# Side-chain swaps in a minibinder against a YopX-like domain protein

The target was a YopX-like domain protein from unclassified Caudoviricetes.

Target sequence: MIEIKFKGTHPQSNVVMAVCVIDWMNNEVYFEHDSDIGYGIEECKLKQFTGLKDKNGVDIYDGDLLKWDSVDLVMECKFELEDCAFVLSNARGKGGAMMNQDYMLNYRVINGD

Starting minibinder: NPIFTIEEQIEMLYSLYRQLMGIYSALQATGIESDAVKEAMESTEEKMKAVSKSIKELEKMEQ

The predicted pose of the binder on its target:
């Protein structure tokens, strides 16, 4: 079963956190740790879960920065419409290796560093 | 005079990096722990490091 979940930027705190509800009809997003207040979808900068985990079991989301520890490059997770897939991008343009779990076993999410 | 621009060289190096990463991951996915596979993975990773250094040097020249 494909796990569908999102994270977003909480508008009041600017902290990125897990989303628990997306109400498309009412244009409302609710965050796990502040579920009493709905925010507009577009102000939350929603990022989709890729279905993949990094080397430490951390969930990888659209836009995450990724690093192979011994290599001095930072790669970006990016959805590539042309490939209909998330790709490991070099940030200079479109394209890159289509992401799969085997590749991600050597990458670490570094967005919070 | 068919010379590559700095941007074209960087893109070629990223393409090579992706190929090397794929080789490493394929070797890793076999689950084979022989000395031959370990040496191939280490060699591949050293090439990945060398390519990354070349990319970084070219990026400095772009600035």
């Amino acid at each position: 079963m494909i796990e569908i979940k999102f994270k977003g930027t909480h508008p009041q705190s600017n902290v990125v956190m897990a989303v628990c509800v997306i109400d498309w009809m009412n244009n409302e997003v609710y965050f796990e740790h502040d579920s009493d207040i709905g925010y507009g979808i577009e102000e939350c900068k929603l990022k989709q879960f890729t279905g993949l985990k990094d080397k430490n079991g951390v969930d990888i989301y659209d836009g995450d920065l990724l690093k192979w520890d011994s290599v001095d490059l930072v790669m970006e997770c990016k959805f590539e419409l042309e490939d209909c897939a998330f790709v490991l991008s070099n940030a200079r343009g479109k394209g890159g290796a289509m992401m799969n779990q085997d590749y991600m076993l050597n990458y670490r999410v570094i967005n919070g560093d | 005079n068919p010379i590559f621009t700095i941007e074209e060289q960087i893109e070629m190096l990223y393409s090579l990096y992706r190929q090397l990463m794929g080789i490493y991951s394929a070797l890793q996915a076999t689950g084979i722990e022989s000395d031959a596979v370990k040496e191939a993975m280490e060699s591949t990773e050293e090439k990945m490091k060398a390519v990354s250094k070349s990319i970084k040097e070219l990026e400095k020249m772009e600035q």

All structures and effects on binding described here were computed by a prediction model, and none was measured.

## 1. Y14R

With Y14R, in the binder's first helix, predicted binding was greatly reduced relative to the starting design. The tyrosine had rested against target L73, N90 and R92, whereas the variant could not be placed reliably. Arginine probably lacked the flat surface needed here and brought positive charge close to R92. The starting design remained the parent sequence, the one on which further swaps were made.

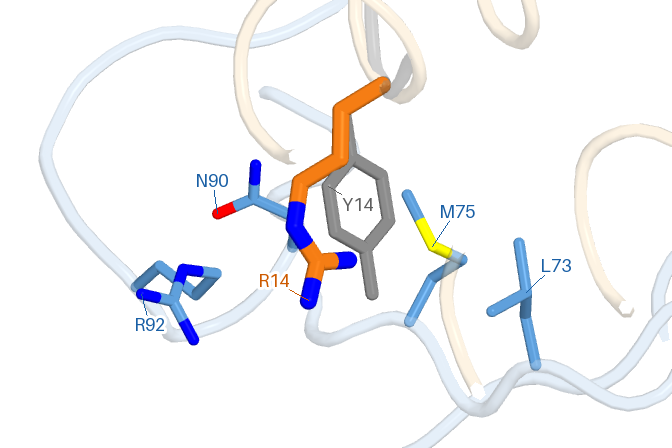
Y14R overlaid on the parent's pose near target L73, M75, N90 and R92, with the old side chain gray, the new one orange and target residues blue. Each close-up shows one of several predicted models, with close polar atoms joined by dashes; the discussion ignores those that don't recur across predictions.

## 2. S25I, I55L and K56H

Combining S25I in the first helix with I55L and K56H in the second lowered predicted affinity. I25 extended serine's contact with target Y103 to W68 and D102, L55 still met target L73, and H56 formed hydrogen bonds to target D72, which lysine had only touched. However, binder Y24 lost target N106 and binder S52 lost L73. These losses may have outweighed the gains, but no single swap could be blamed.

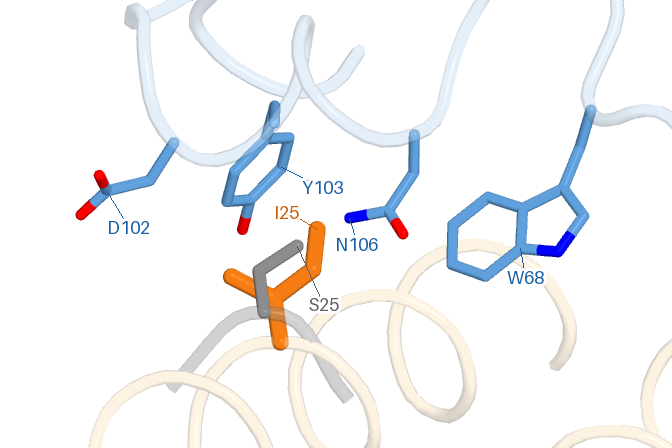
S25I beside target W68, D102, Y103 and N106.

## 3. Q28E

Q28E, in the first helix, was expected to hurt binding. Both glutamine and glutamate formed a hydrogen bond to target N106, so the contacts did not explain the difference. One possibility was repulsion between the new negative charge and nearby target D102.

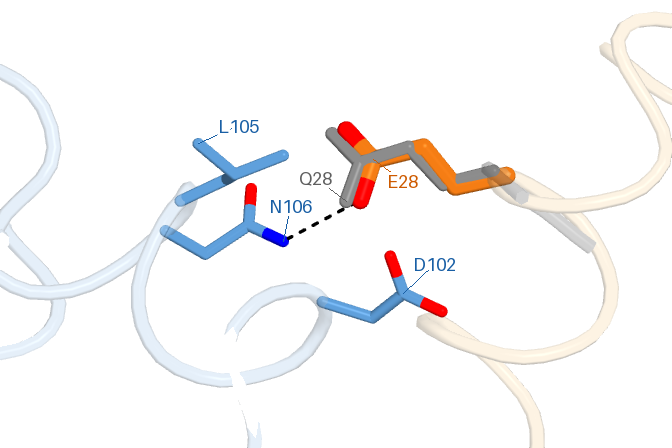
Q28E beside target D102, L105 and N106.

## 4. I10K, Y14I and Y17K

After I10K, Y14I and Y17K, all in the first helix, the modelled interface deteriorated sharply, leaving no dependable binding arrangement. I10 and Y14 had contacted target R92, both tyrosines had covered target L73, and Y17 had also touched target V71 and hydrogen-bonded to Y107. Removing both rings while adding positive charge plausibly suited this greasy, arginine-flanked patch poorly.

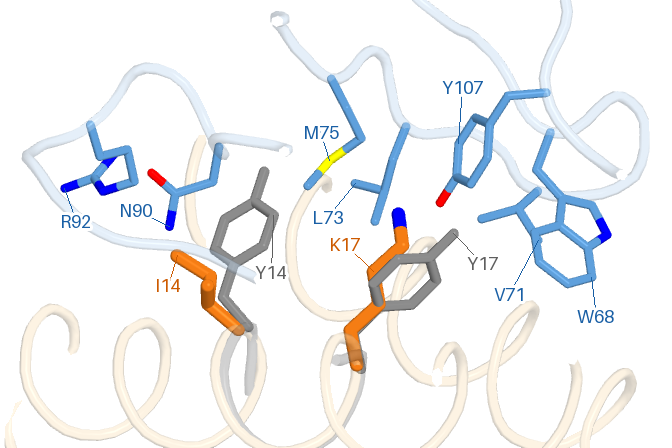
Y14I and Y17K overlaid on the parent's pose near target V71, L73, R92 and Y107.

## 5. Q28M

The Q28M design was predicted to bind much more weakly. Methionine gave up the hydrogen bond to target N106 and lay against D102 and Y103. Contacts shifted along the first helix: binder M21 traded target W68 and Y107 for M75 and A97, and binder Y17 lost its bond to Y107. A new salt bridge from binder E11 to target K94 did not compensate. Taken with Q28E, this suggested that position 28 favored a neutral, polar side chain.

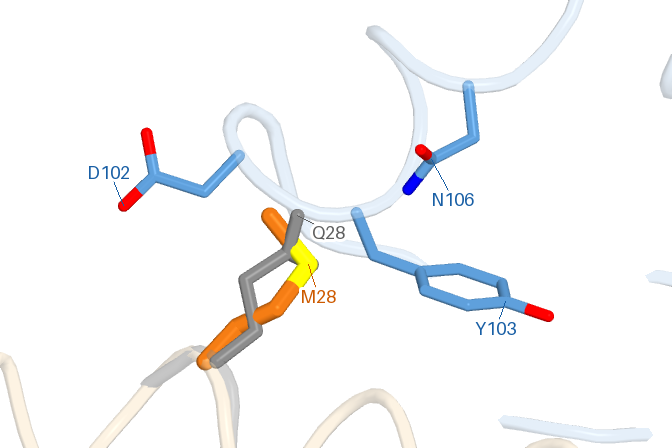
Q28M near target D102, Y103 and N106, with the old binder overlaid on the new pose.

## 6. E7D, R18F and E45Y

With E7D and R18F in the first helix and E45Y in the second, the modelled interface improved. D7 formed a salt bridge with target R92, which glutamate had only grazed. F18 kept arginine's contacts with target G96 and A97 and added M75 and L88, a nonpolar strand surface well suited to a ring. Y45 leaned on target W68 but gave up glutamate's hydrogen bonds to W68 and S70. The individual contributions were unresolved, and all three swaps entered the parent sequence.

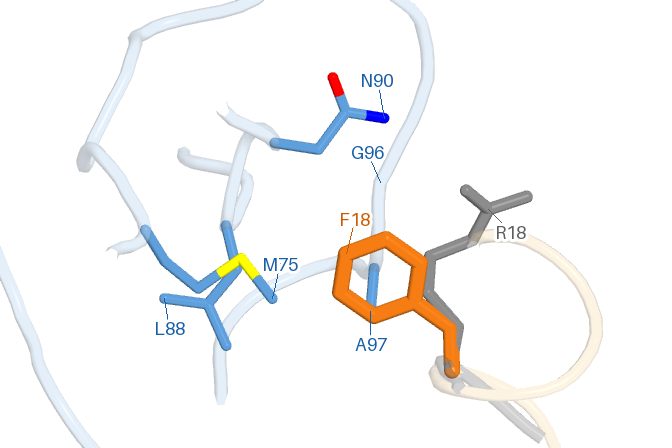
R18F beside target M75, L88, G96 and A97.

## 7. E11G

E11G, in the first helix, left predicted binding essentially unchanged. Glutamate's salt bridge with target K94 disappeared, but binder D7 formed one instead and binder Y14 also reached K94. These neighbors may have covered the loss. The parent sequence kept E11.

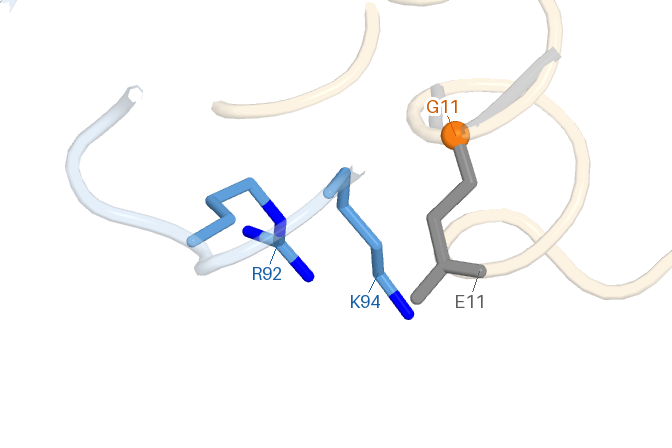
E11G beside target R92 and K94.

## 8. Y45R

Y45R, in the second helix, made little difference to predicted affinity. Arginine preserved the contact with target W68 and added a hydrogen bond to S70. Binder F18 gained contacts, while binder M21 lost target W68 and Y107 and binder Q28 lost its bond to target N106. Gains and losses apparently balanced, and the swap was not kept.

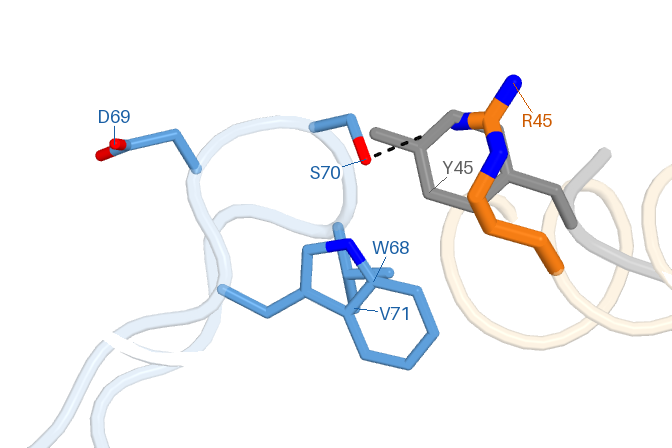
Y45R beside target W68, D69, S70 and V71.

## 9. I55F

I55F, in the second helix, was expected to hurt binding severely. Isoleucine had sat against target L73, and with phenylalanine no credible complex emerged. The larger, rigid ring probably did not fit around L73, which binder Y14, Y17 and S52 also contacted.

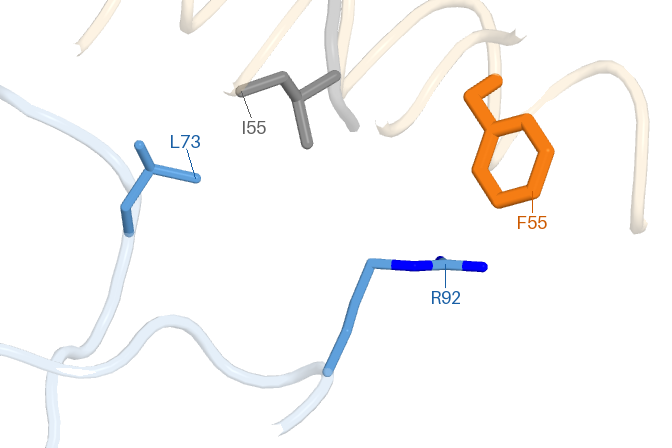
I55F overlaid on the parent's pose near target L73 and R92.

## 10. Y17F

For Y17F, predicted affinity stayed about level. This first-helix ring still covered target V71, L73 and M75, although the hydrogen bond to Y107 vanished with the hydroxyl. Nonpolar contact therefore seemed to matter more than that bond. Tyrosine stayed in the parent sequence.

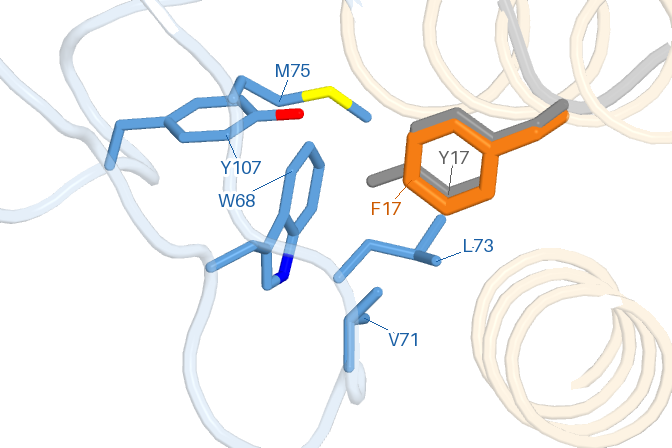
Y17F beside target V71, L73, M75 and Y107.

## 11. F18K, I55A and E59L

Together, F18K in the first helix and I55A and E59L in the second made predicted affinity far lower, and the binder's placement became uncertain. F18 had covered target M75, L88, G96 and A97, I55 had met target L73, and E59 had only brushed target R92. Losing nonpolar surface from both helices was a likely cause, though the swaps were not separated.

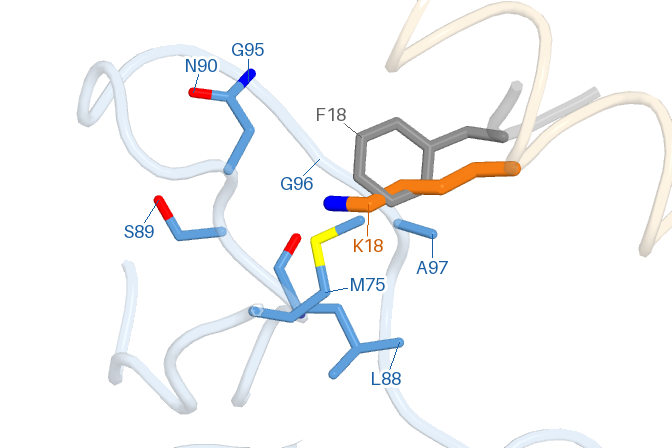
F18K overlaid on the parent's pose near target M75, L88, G96 and A97.

## 12. M21F, K49N and S52L

When M21F in the first helix accompanied K49N and S52L in the second, predicted binding fell steeply and no trustworthy structure resulted. M21 had nestled among target W68, L88, Y103 and Y107, while K49 had touched target S70 and S52 had touched L73. A rigid ring at 21 or a larger residue at 52 could have crowded the interface.

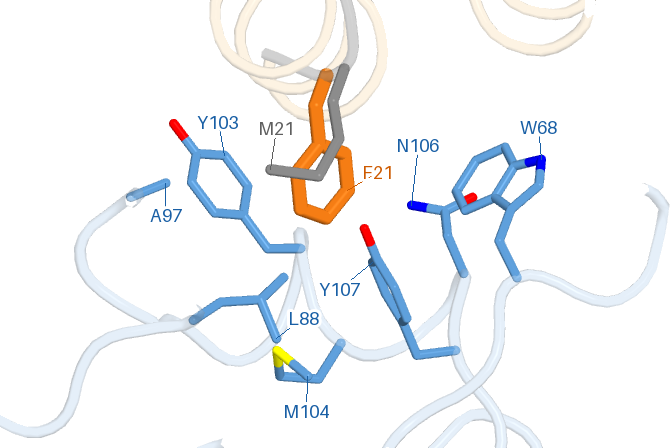
M21F beside target W68, L88, Y103 and Y107.

## 13. M21F, Q28E and E59I

The design carrying M21F and Q28E in the first helix and E59I in the second was predicted to bind far more weakly, again without a reliable arrangement. E59 had contributed little contact, and Q28E had already been unfavorable alone. The recurrence of M21F suggested that the target's aromatic pocket preferred flexible methionine, but this swap was never tested alone.

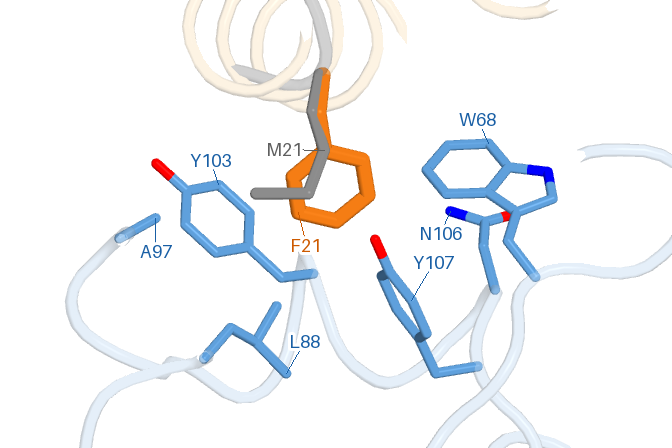
M21F overlaid on the parent's pose near target W68, L88, Y103 and Y107.

## 14. I10H

Predicted binding after I10H, in the first helix, was about the same. Histidine lay against target R92 as isoleucine had, suggesting some tolerance here. Contacts shifted around binder F18 and M21, and binder Y17 lost its bond to target Y107, with no clear net effect. I10 was retained.

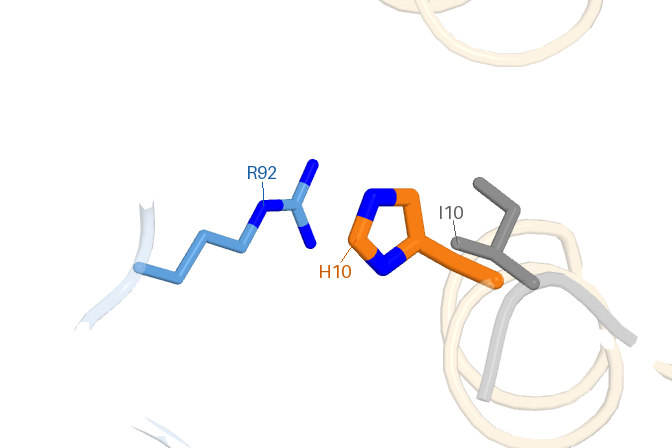
I10H beside target R92.

## 15. D7Y, F18L and I55M

With D7Y and F18L in the first helix and I55M in the second, the modelled interface deteriorated greatly, and the variant's position was unresolved. The swaps removed the charge paired with target R92, shrank the side chain over target M75 and L88, and reshaped the one against target L73. Since positions 18 and 55 stayed hydrophobic, either shape or the lost salt bridge may have mattered.

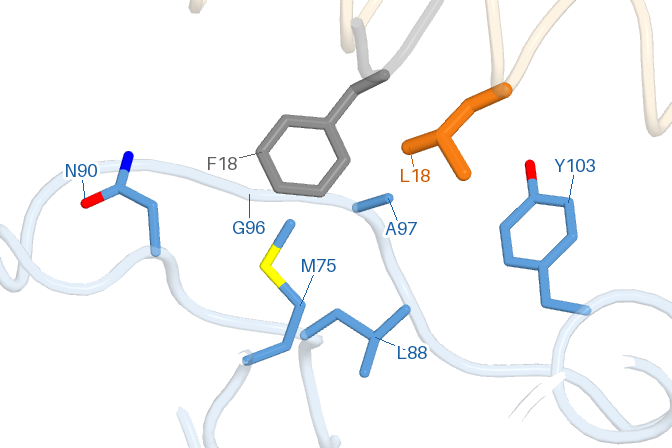
F18L overlaid on the parent's pose near target M75, L88, G96 and A97.

## 16. Y45E

Y45E, restoring the starting residue in the second helix, gave higher predicted affinity. Where tyrosine had only leaned on target W68, glutamate hydrogen-bonded to both W68 and S70. Binder D7 also gained a salt bridge with target K94, and binder Y24 regained target N106. A carboxylate seemed to suit this loop better than tyrosine or arginine, implying that the gain in design 6 came from E7D, R18F or both. This design became the parent sequence.

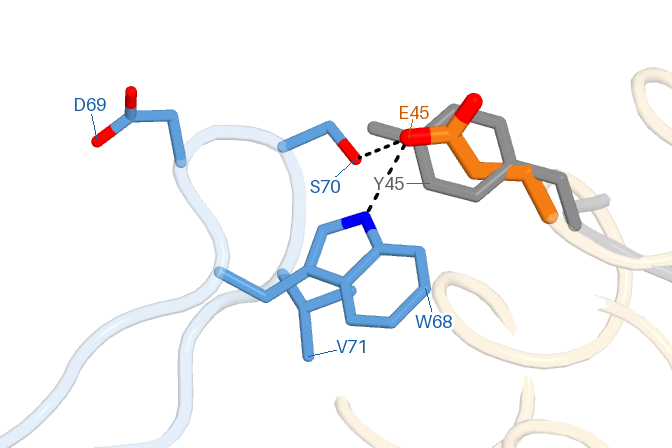
Y45E beside target W68, D69, S70 and V71.

## 17. E45R, M48V and E62Y

E45R, M48V and E62Y, all in the second helix, strongly reduced predicted binding. R45 bonded to the backbone of target D69 instead of to W68 and S70. V48 kept methionine's contacts with target W68 and V71, but Y62 lost glutamate's salt bridge with target R92 and found no stable partner. Binder D7 also lost its bridge to target K94. The depleted polar network plausibly explained the decline, without identifying one responsible swap.

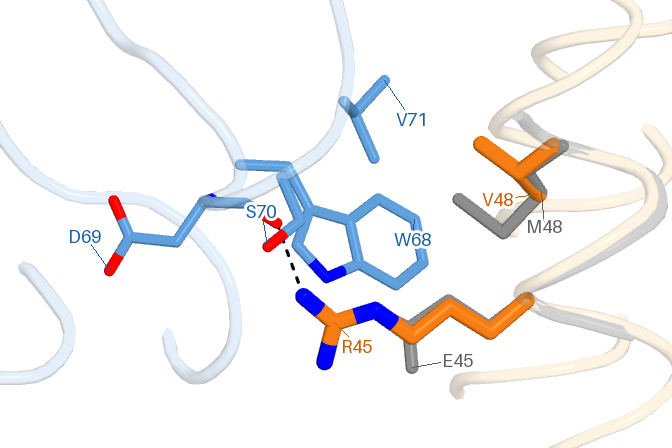
E45R and M48V beside target W68, D69, S70 and V71.

## What the predictions favored

Design 16 was the best overall. It differed from the start only by E7D and R18F, had a confidently modelled interface and was predicted to bind more tightly.

Final minibinder: NPIFTIDEQIEMLYSLYFQLMGIYSALQATGIESDAVKEAMESTEEKMKAVSKSIKELEKMEQ

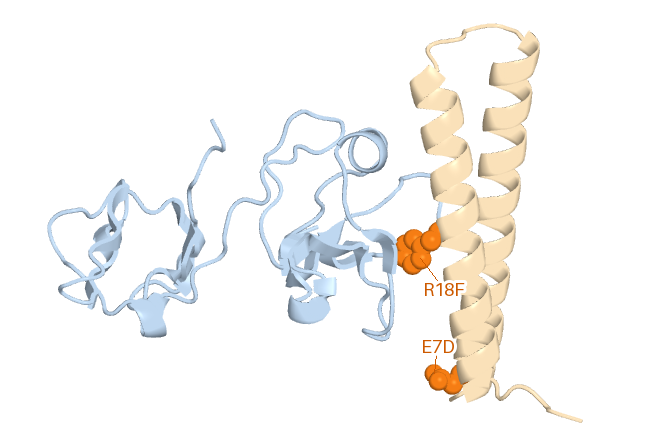
The final complex, with the target pale blue, the binder pale orange and side chains differing from the start as orange spheres.

The predictions favored a nonpolar core: binder rings at 14 and 17 over target L73 and M75, phenylalanine at 18 over M75, G96 and A97, methionine at 21 in the W68, L88, Y103 and Y107 pocket, and isoleucine at 55 against L73. Around it, they favored acidic binder residues at 7 and 62 facing target R92, glutamate at 45 bonding to W68 and S70, and neutral glutamine at 28 beside N106. Binder positions 10 and 11 and the hydroxyl of Y17 tolerated the swaps tried.

The clearest swaps to avoid were arginine at 14, phenylalanine at 55, and glutamate or methionine at 28. The evidence against phenylalanine at 21, lysine or leucine at 18, and tyrosine at 7 or 62 came only from combined swaps.